# Side-chain replacements in a minibinder against acyl carrier protein

The target was a chordate acyl carrier protein, a small protein that holds growing fatty acid chains. Its binding site was a largely helical hydrophobic patch bordered by acidic residues.

Target sequence: LPLQVSGTFLQFVRHSSGEPLSLDSIKERVLYVLKLYDKIDPEKLTVNSHFMKDLGLDSLDQVEIIMAMEDEFGFEIPDHEAEKLMCPQEIVDYVADRHDVYE

Starting binder, 81 residues: PSPMELLRAELERRLSPHDARLVYRLFVTAAGDLGQAREELSPGEAEQALREKIELLREKIPGIPISEEFLNQFIAIVRAQ

Predicted complex (target, then binder):
């Protein structure tokens, strides 16, 4: 059956990797989490796809996405910083900066 | 304490810290969307988005302390100002 587009995360097994953070691993994990959001068309998803302009998401979807990223990476993002993250690359950069990843 | 502070306290009493923070953030964001009662995003669209999101969350987070009455009052108060 086709997935219902409803703006929520599909049920998934949480991956808790013990691997060190790298730019490549951060990017891979950000994109993985986003592919589980049922409102995102995977064919439109790139690291530069704007959540609102390119993926058709609203501001509440963005909140849920940021919270899922906090869960994935195990830290909290302050509201005023979170509201500025509008594409996967910006999330990658934030996470990398937060963890002093320089690759 | 402000009405949002009271909401946050109730959420934290009833839900996990993560779920309480998620729901709280959704209402803060919705208040911003609703309070901008202008041409960028209609109040009806903002209201519908919030109602749909809360309904989805009720399926995943049992015991969300957001009644229909509370939601109606929240939307009315925010849209008035």
């Amino acid at each position: 059956l086709p997935l219902q587009v409803s703006g929520t995360f599909l049920q998934f097994v949480r991956h808790s990797s013990g691997e060190p953070l790298s730019l490549d691993s951060i990017k891979e994990r950000v994109l993985y989490v986003l592919k589980l959001y049922d409102k995102i068309d995977p064919e439109k998803l790139t690291v530069n796809s704007h959540f609102m302009k390119d993926l058709g998401l609203d501001s509440l979807d963005q909140v849920e996405i940021i919270m899922a990223m906090e869960d994935e990476f195990g830290f909290e993002i302050p509201d005023h910083e979170a509201e500025k993250l509008m594409c996967p690359q910006e999330i990658v950069d934030y996470v990398a900066d937060r963890h002093d990843v320089y690759e | 304490p402000s009405p949002m502070e009271l909401l946050r306290a109730e959420l934290e009493r009833r839900l996990s810290p993560h779920d309480a923070r998620l729901v709280y953030r959704l209402f803060v964001t919705a208040a911003g969307d609703l309070g901008q009662a202008r041409e960028e995003l209609s109040p009806g669209e903002a209201e519908q988005a919030l109602r749909e999101k809360i309904e989805l969350l009720r399926e995943k987070i049992p015991g969300i302390p957001i009644s229909e009455e509370f939601l109606n009052q929240f939307i009315a108060i925010v849209r008035a100002q």

Binder helix 2 lay across target Leu60, Val63 and Met67, with arginines reaching Glu70, Glu76 and Asp79, and helix 3 added contacts around target Leu60. Each trial altered the best design so far, called the template. All structures and effects were computed, and real binding may differ.

## Trial 1: H18E and K53M

H18E with K53M was expected to lower affinity greatly. Binder His18 had hydrogen-bonded to target Asp71, and binder Lys53 had formed salt bridges with target Asp61 and Glu64. The variant could not be placed reliably. Both replacements made the binder more negative against an acidic surface, a plausible cause, although their effects were not separated.

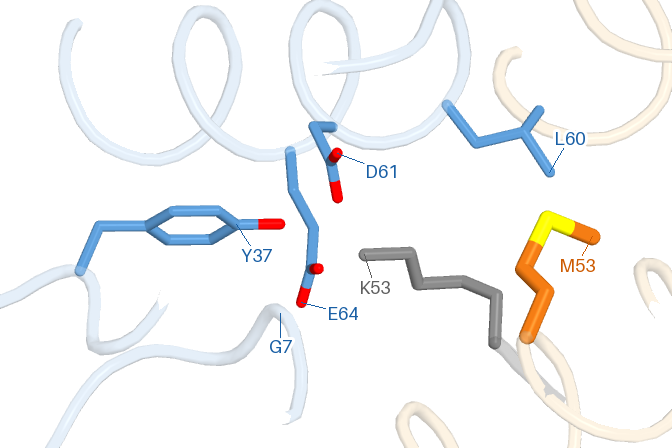
K53M laid onto the template's pose, with the old side chain gray, the new one orange, and target residues including Tyr37, Asp61 and Glu64 blue. Each close-up shows one of several predicted models, with close polar atoms joined by dashes; the description keeps to bonds found in a majority of the models.

## Trial 2: L50M and L56M

L50M with L56M was predicted to make a much looser binder than the template. Binder position 50 lost its contact with target Leu60, while the new Met56 only grazed target Lys39 and Leu60. Binder His18 also stopped packing against target Asp71. Lost packing may explain the decline, but neither methionine was tested alone.

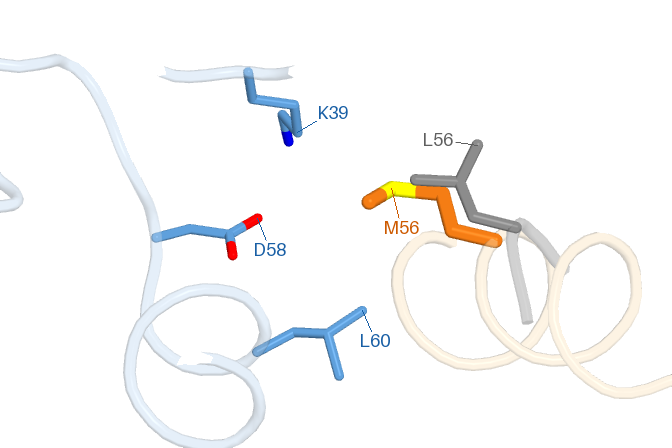
L56M near target Lys39, Asp58 and Leu60, with the template laid onto the new pose.

## Trial 3: A49Y

According to the structural model, A49Y sharply decreased binding. Binder Ala49 had lightly touched target Asp58 and Leu60, whereas tyrosine found no stable partner. The binder shifted and lost contacts, including its Lys53 hydrogen bond to target Tyr37, suggesting that the ring was too bulky here.

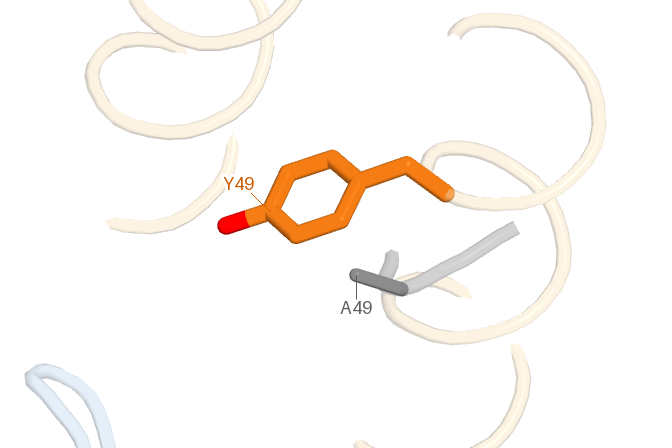
A49Y, with the template laid onto the new pose and no target residue near enough to draw.

## Trial 4: L22S

L22S was expected to reduce affinity substantially. Leu22, on binder helix 2, had rested against target Glu64 and Met67, and the variant had no dependable pose. Small, polar serine probably could not cover this part of the patch.

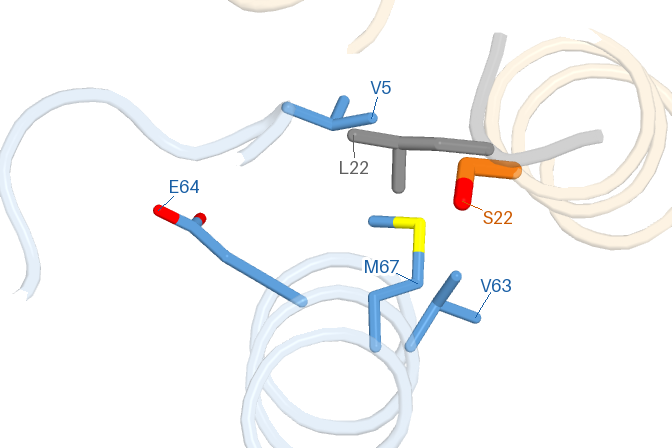
L22S beside target Val63, Glu64 and Met67.

## Trial 5: L56F

L56F left predicted binding neither tighter nor looser, and was not kept. Leu56, on binder helix 3, had no persistent target contact, and phenylalanine only brushed target Asp38. The ring apparently found little hydrophobic surface to bury.

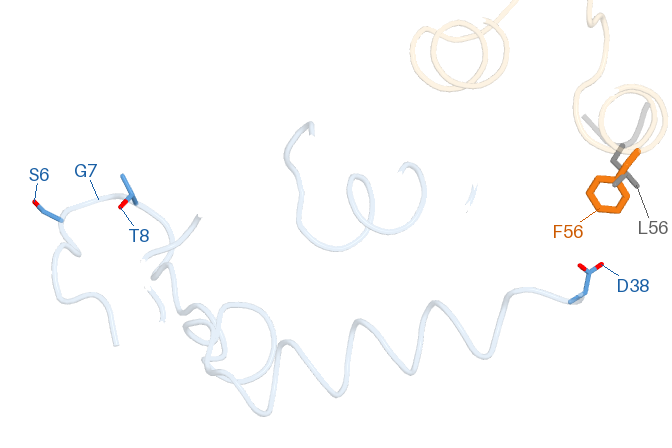
L56F with target Ser6, Gly7, Thr8 and Asp38.

## Trial 6: R21E

In the model, R21E greatly decreased binding. Binder Arg21 had packed against target Met67 and formed salt bridges with target Glu70 and Glu76. No reliable complex emerged with glutamate, which presumably turned those attractions into repulsion.

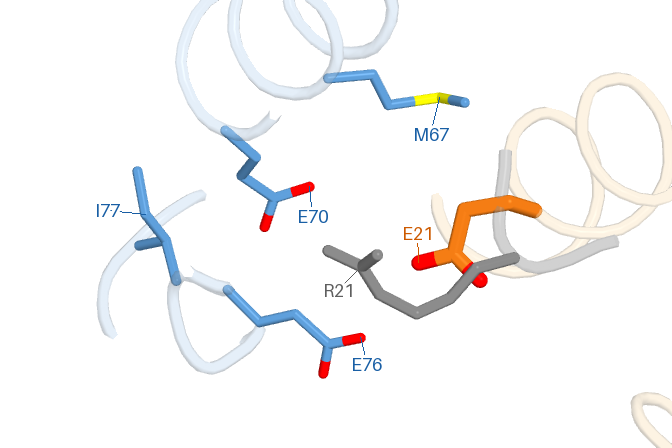
R21E among target Met67, Glu70, Glu76 and Ile77.

## Trial 7: L11A

L11A was expected to raise affinity, and the variant became the template. Neither leucine nor alanine at this position in binder helix 1 made a lasting target contact, so the interface did not explain the gain.

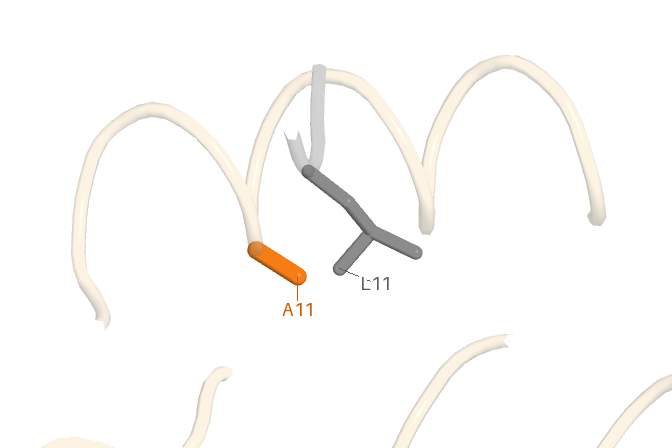
L11A, with no target residue in range.

## Trial 8: I61L

I61L was predicted to make a tighter binder and was carried forward. Position 61, on binder helix 3, had no stable target contact before or after, but the interface rearranged. Binder Arg8 gained a salt bridge to target Asp79, and binder Arg25 and Leu57 gained packing against target Val63 and Leu60, respectively. Binder Leu22, Leu50 and Lys53 lost their respective contacts with target Glu64, Leu60 and Tyr37. The altered side-chain branching may have adjusted how the binder's helices sat together.

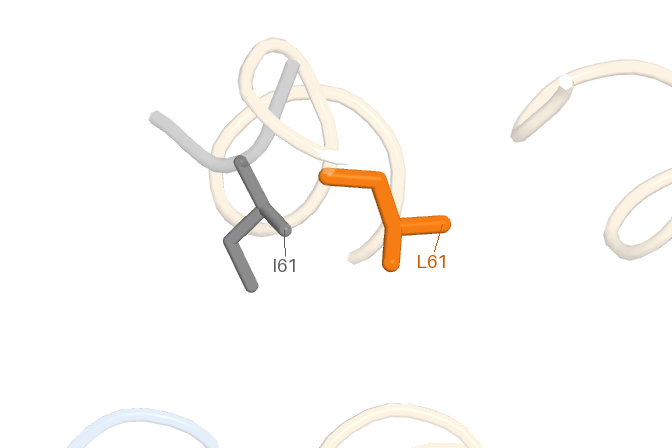
I61L, with the previous template laid onto the new pose and no target residue nearby.

## Trial 9: I54V

According to the model, I54V left binding essentially unaffected, and the template was retained. Neither side chain at this helix 3 position engaged the target steadily, so the extra methyl group appeared dispensable.

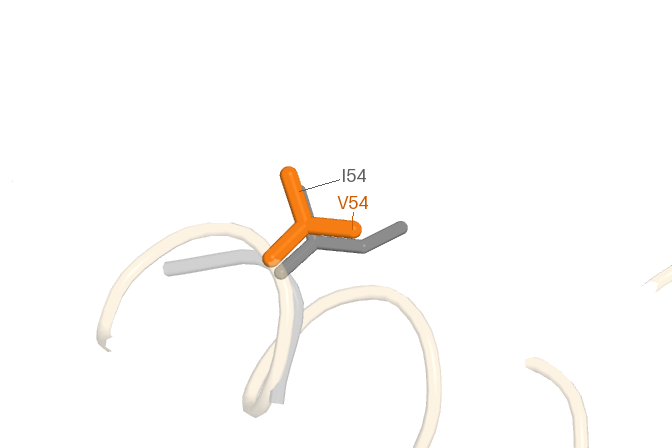
I54V, with no target residue close enough to show.

## Trial 10: T29L and K60L

T29L with K60L was expected to lower affinity severely. Binder Thr29 had sat against target Ser59, Leu60 and Val63. In this template, binder Lys60 hydrogen-bonded to target Tyr37 and formed salt bridges with target Asp61 and Glu64, none of which leucine can do. The variant's placement was uncertain. Losing those bonds was a plausible cause, though crowding at binder position 29 could not be excluded.

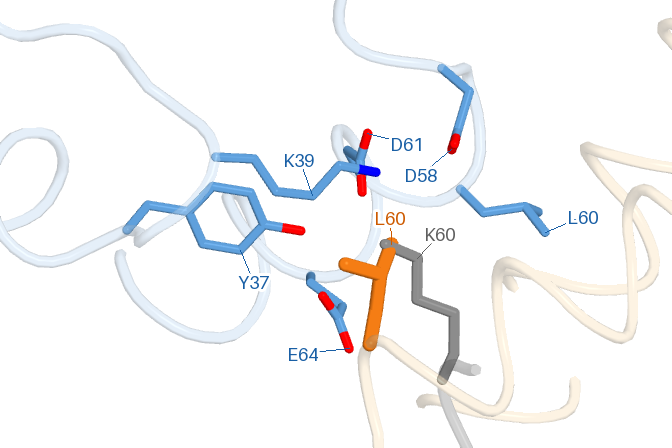
K60L laid onto the template's pose, near target Tyr37, Lys39, Asp61 and Glu64.

## Trial 11: L57E

L57E gave a far looser binder in the prediction. Binder Leu57 had packed against target Leu60, while glutamate merely skimmed target Ser59. The pose moved, and although binder Leu22 reached target Val63, binder His18, Arg25 and Leu26 lost interactions with target Asp71, Met67 and Val63, respectively. A carboxylate was probably ill suited to a hydrophobic spot ringed by acids.

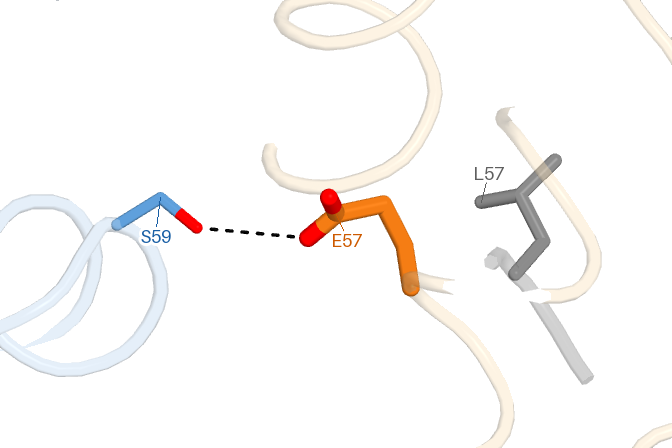
L57E near target Ser59, with the template laid onto the new pose.

## Trial 12: L26I

The model indicated that L26I decreased binding. Isoleucine still met target Leu60 and Val63, but the binder shifted. Its Lys53 gained salt bridges to target Asp61 and Glu64, while its Arg8 and Leu57 parted from target Asp79 and Leu60, respectively. Branching nearer the backbone may have changed how helix 2 was seated.

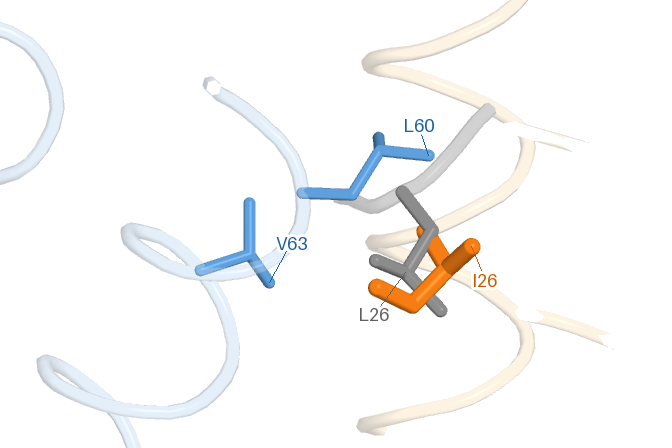
L26I against target Leu60 and Val63.

## Trial 13: T29V and I66A

T29V with I66A was expected to leave affinity about intact, and neither was adopted. Valine, similar in shape to threonine, preserved the contacts with target Ser59, Leu60 and Val63. Binder loop position 66 had no consistent target contact in either form. Unless the replacements offset each other, the threonine hydroxyl seemed unnecessary.

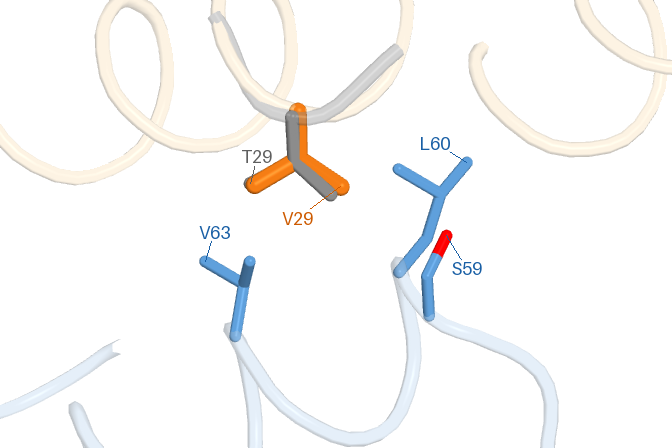
T29V beside target Ser59, Leu60 and Val63.

## Trial 14: L26S

L26S was computed to make the binder much looser. Serine scarcely reached target Leu60 and Val63, which leucine had covered. Binder His18 lost its hydrogen bond to target Asp71, and binder Lys60 its packing against target Asp61, although binder Tyr24 gained contact with target Asp79. Together with L26I, this suggested that both hydrophobic bulk and shape mattered here.

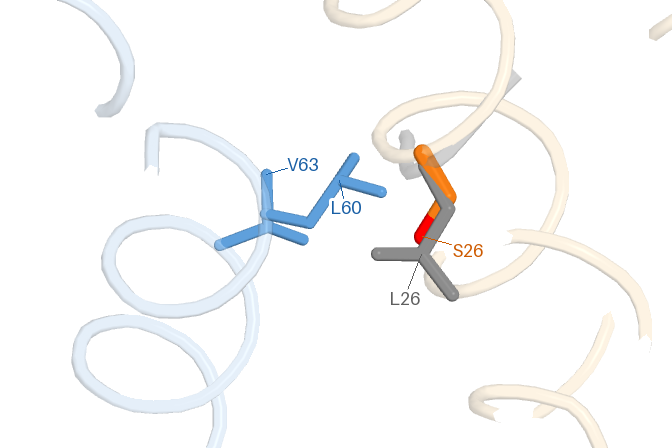
L26S facing target Leu60 and Val63.

## Trial 15: R25K and L26R

According to the model, R25K with L26R strongly decreased binding. Binder Arg25 had bridged target Glu70 and Asp79 and hydrogen-bonded to the backbone of target Ile77, while binder Leu26 covered the hydrophobic patch. No trustworthy pose remained. Lysine may have failed to reproduce arginine's network, or a charge at position 26 may have disrupted the packing.

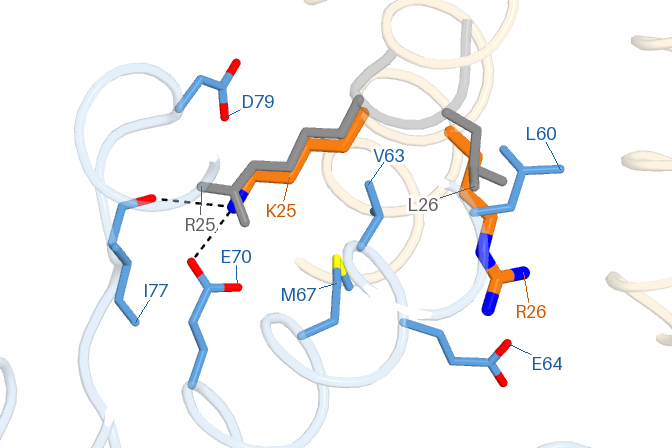
R25K and L26R with target residues including Leu60, Val63, Glu70, Ile77 and Asp79.

## Trial 16: L22F and F70Q

L22F with F70Q was expected to raise affinity, and both entered the template. Binder Leu22 had packed only against target Met67, whereas phenylalanine also reached target Val63 and Glu64. Binder Lys53 gained a salt bridge to target Asp58 and a hydrogen bond to target Ser59, though binder Asp33 now lay near the like charge of Asp58. Position 70, on binder helix 4, held no stable target contact either way. Broader coverage by the ring was a reasonable explanation, but L22F was not isolated.

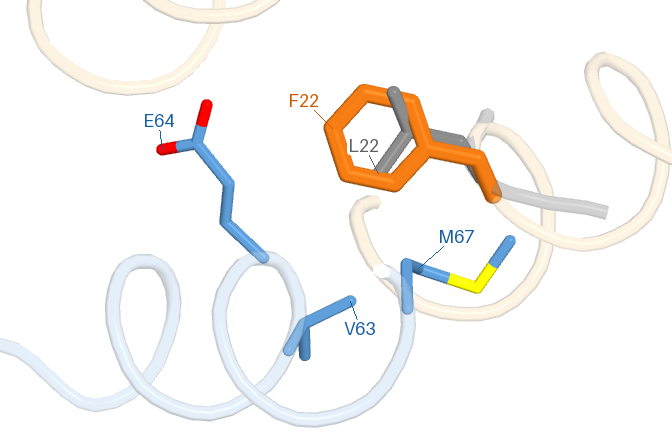
L22F against target Val63, Glu64 and Met67.

## Trial 17: L61A

L61A was predicted to loosen binding greatly and was discarded. Neither residue steadily contacted the target, yet binder Lys53 lost its bonds to target Asp58 and Ser59. Binder Leu56 gained packing against target Leu60, and binder Asp33 no longer approached target Asp58, evidently without compensating. As with I61L, the effect seemed indirect, with leucine perhaps supporting helix 3 better than isoleucine or alanine.

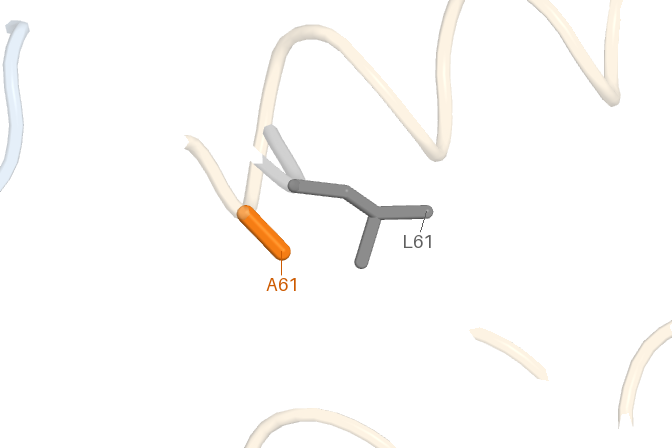
L61A, with no target residue within drawing distance.

## The resulting design and the target's preferences

The best design came from trial 16 and carried L11A, L22F, I61L and F70Q. It was predicted to bind far better than the starting design, with a confidently modelled interface.

Final sequence: PSPMELLRAEAERRLSPHDARFVYRLFVTAAGDLGQAREELSPGEAEQALREKIELLREKLPGIPISEEQLNQFIAIVRAQ

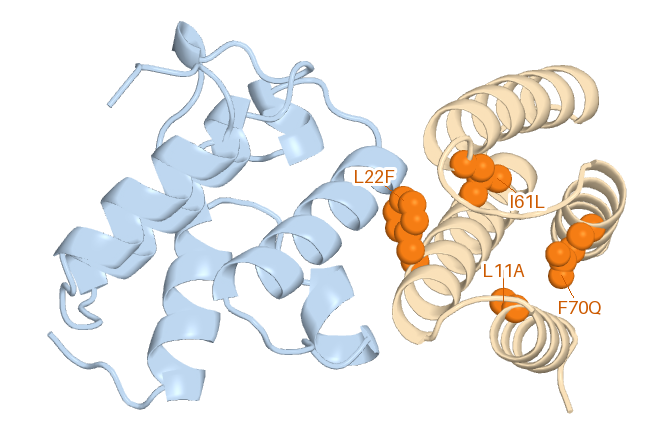
The final complex, with the target pale blue, the binder pale orange and side chains that differ from the start as orange spheres.

The predictions favored a hydrophobic center over target Leu60, Val63 and Met67. On the binder, this meant leucine at 26 and 57, a large nonpolar residue such as phenylalanine at 22, and a compact threonine or valine at 29. Leucine at 61 and alanine at 11 were preferred despite lacking stable target contacts.

Around that center, they favored positive charges and hydrogen-bonding groups. Binder Arg8, Arg21 and Arg25 met the target's Glu70, Glu76 and Asp79 cluster, binder Lys53 and Lys60 met its Asp58, Asp61 and Glu64, and binder His18 bonded to its Asp71. Binder Glu59 supplied an opposite charge for target Lys39.

The predictions disfavored glutamate at binder positions 21 and 57, serine at 22 and 26, isoleucine at 26, tyrosine at 49 and alanine at 61. Overall, they favored keeping the hydrophobic patch closely covered and the acidic rim paired with basic side chains.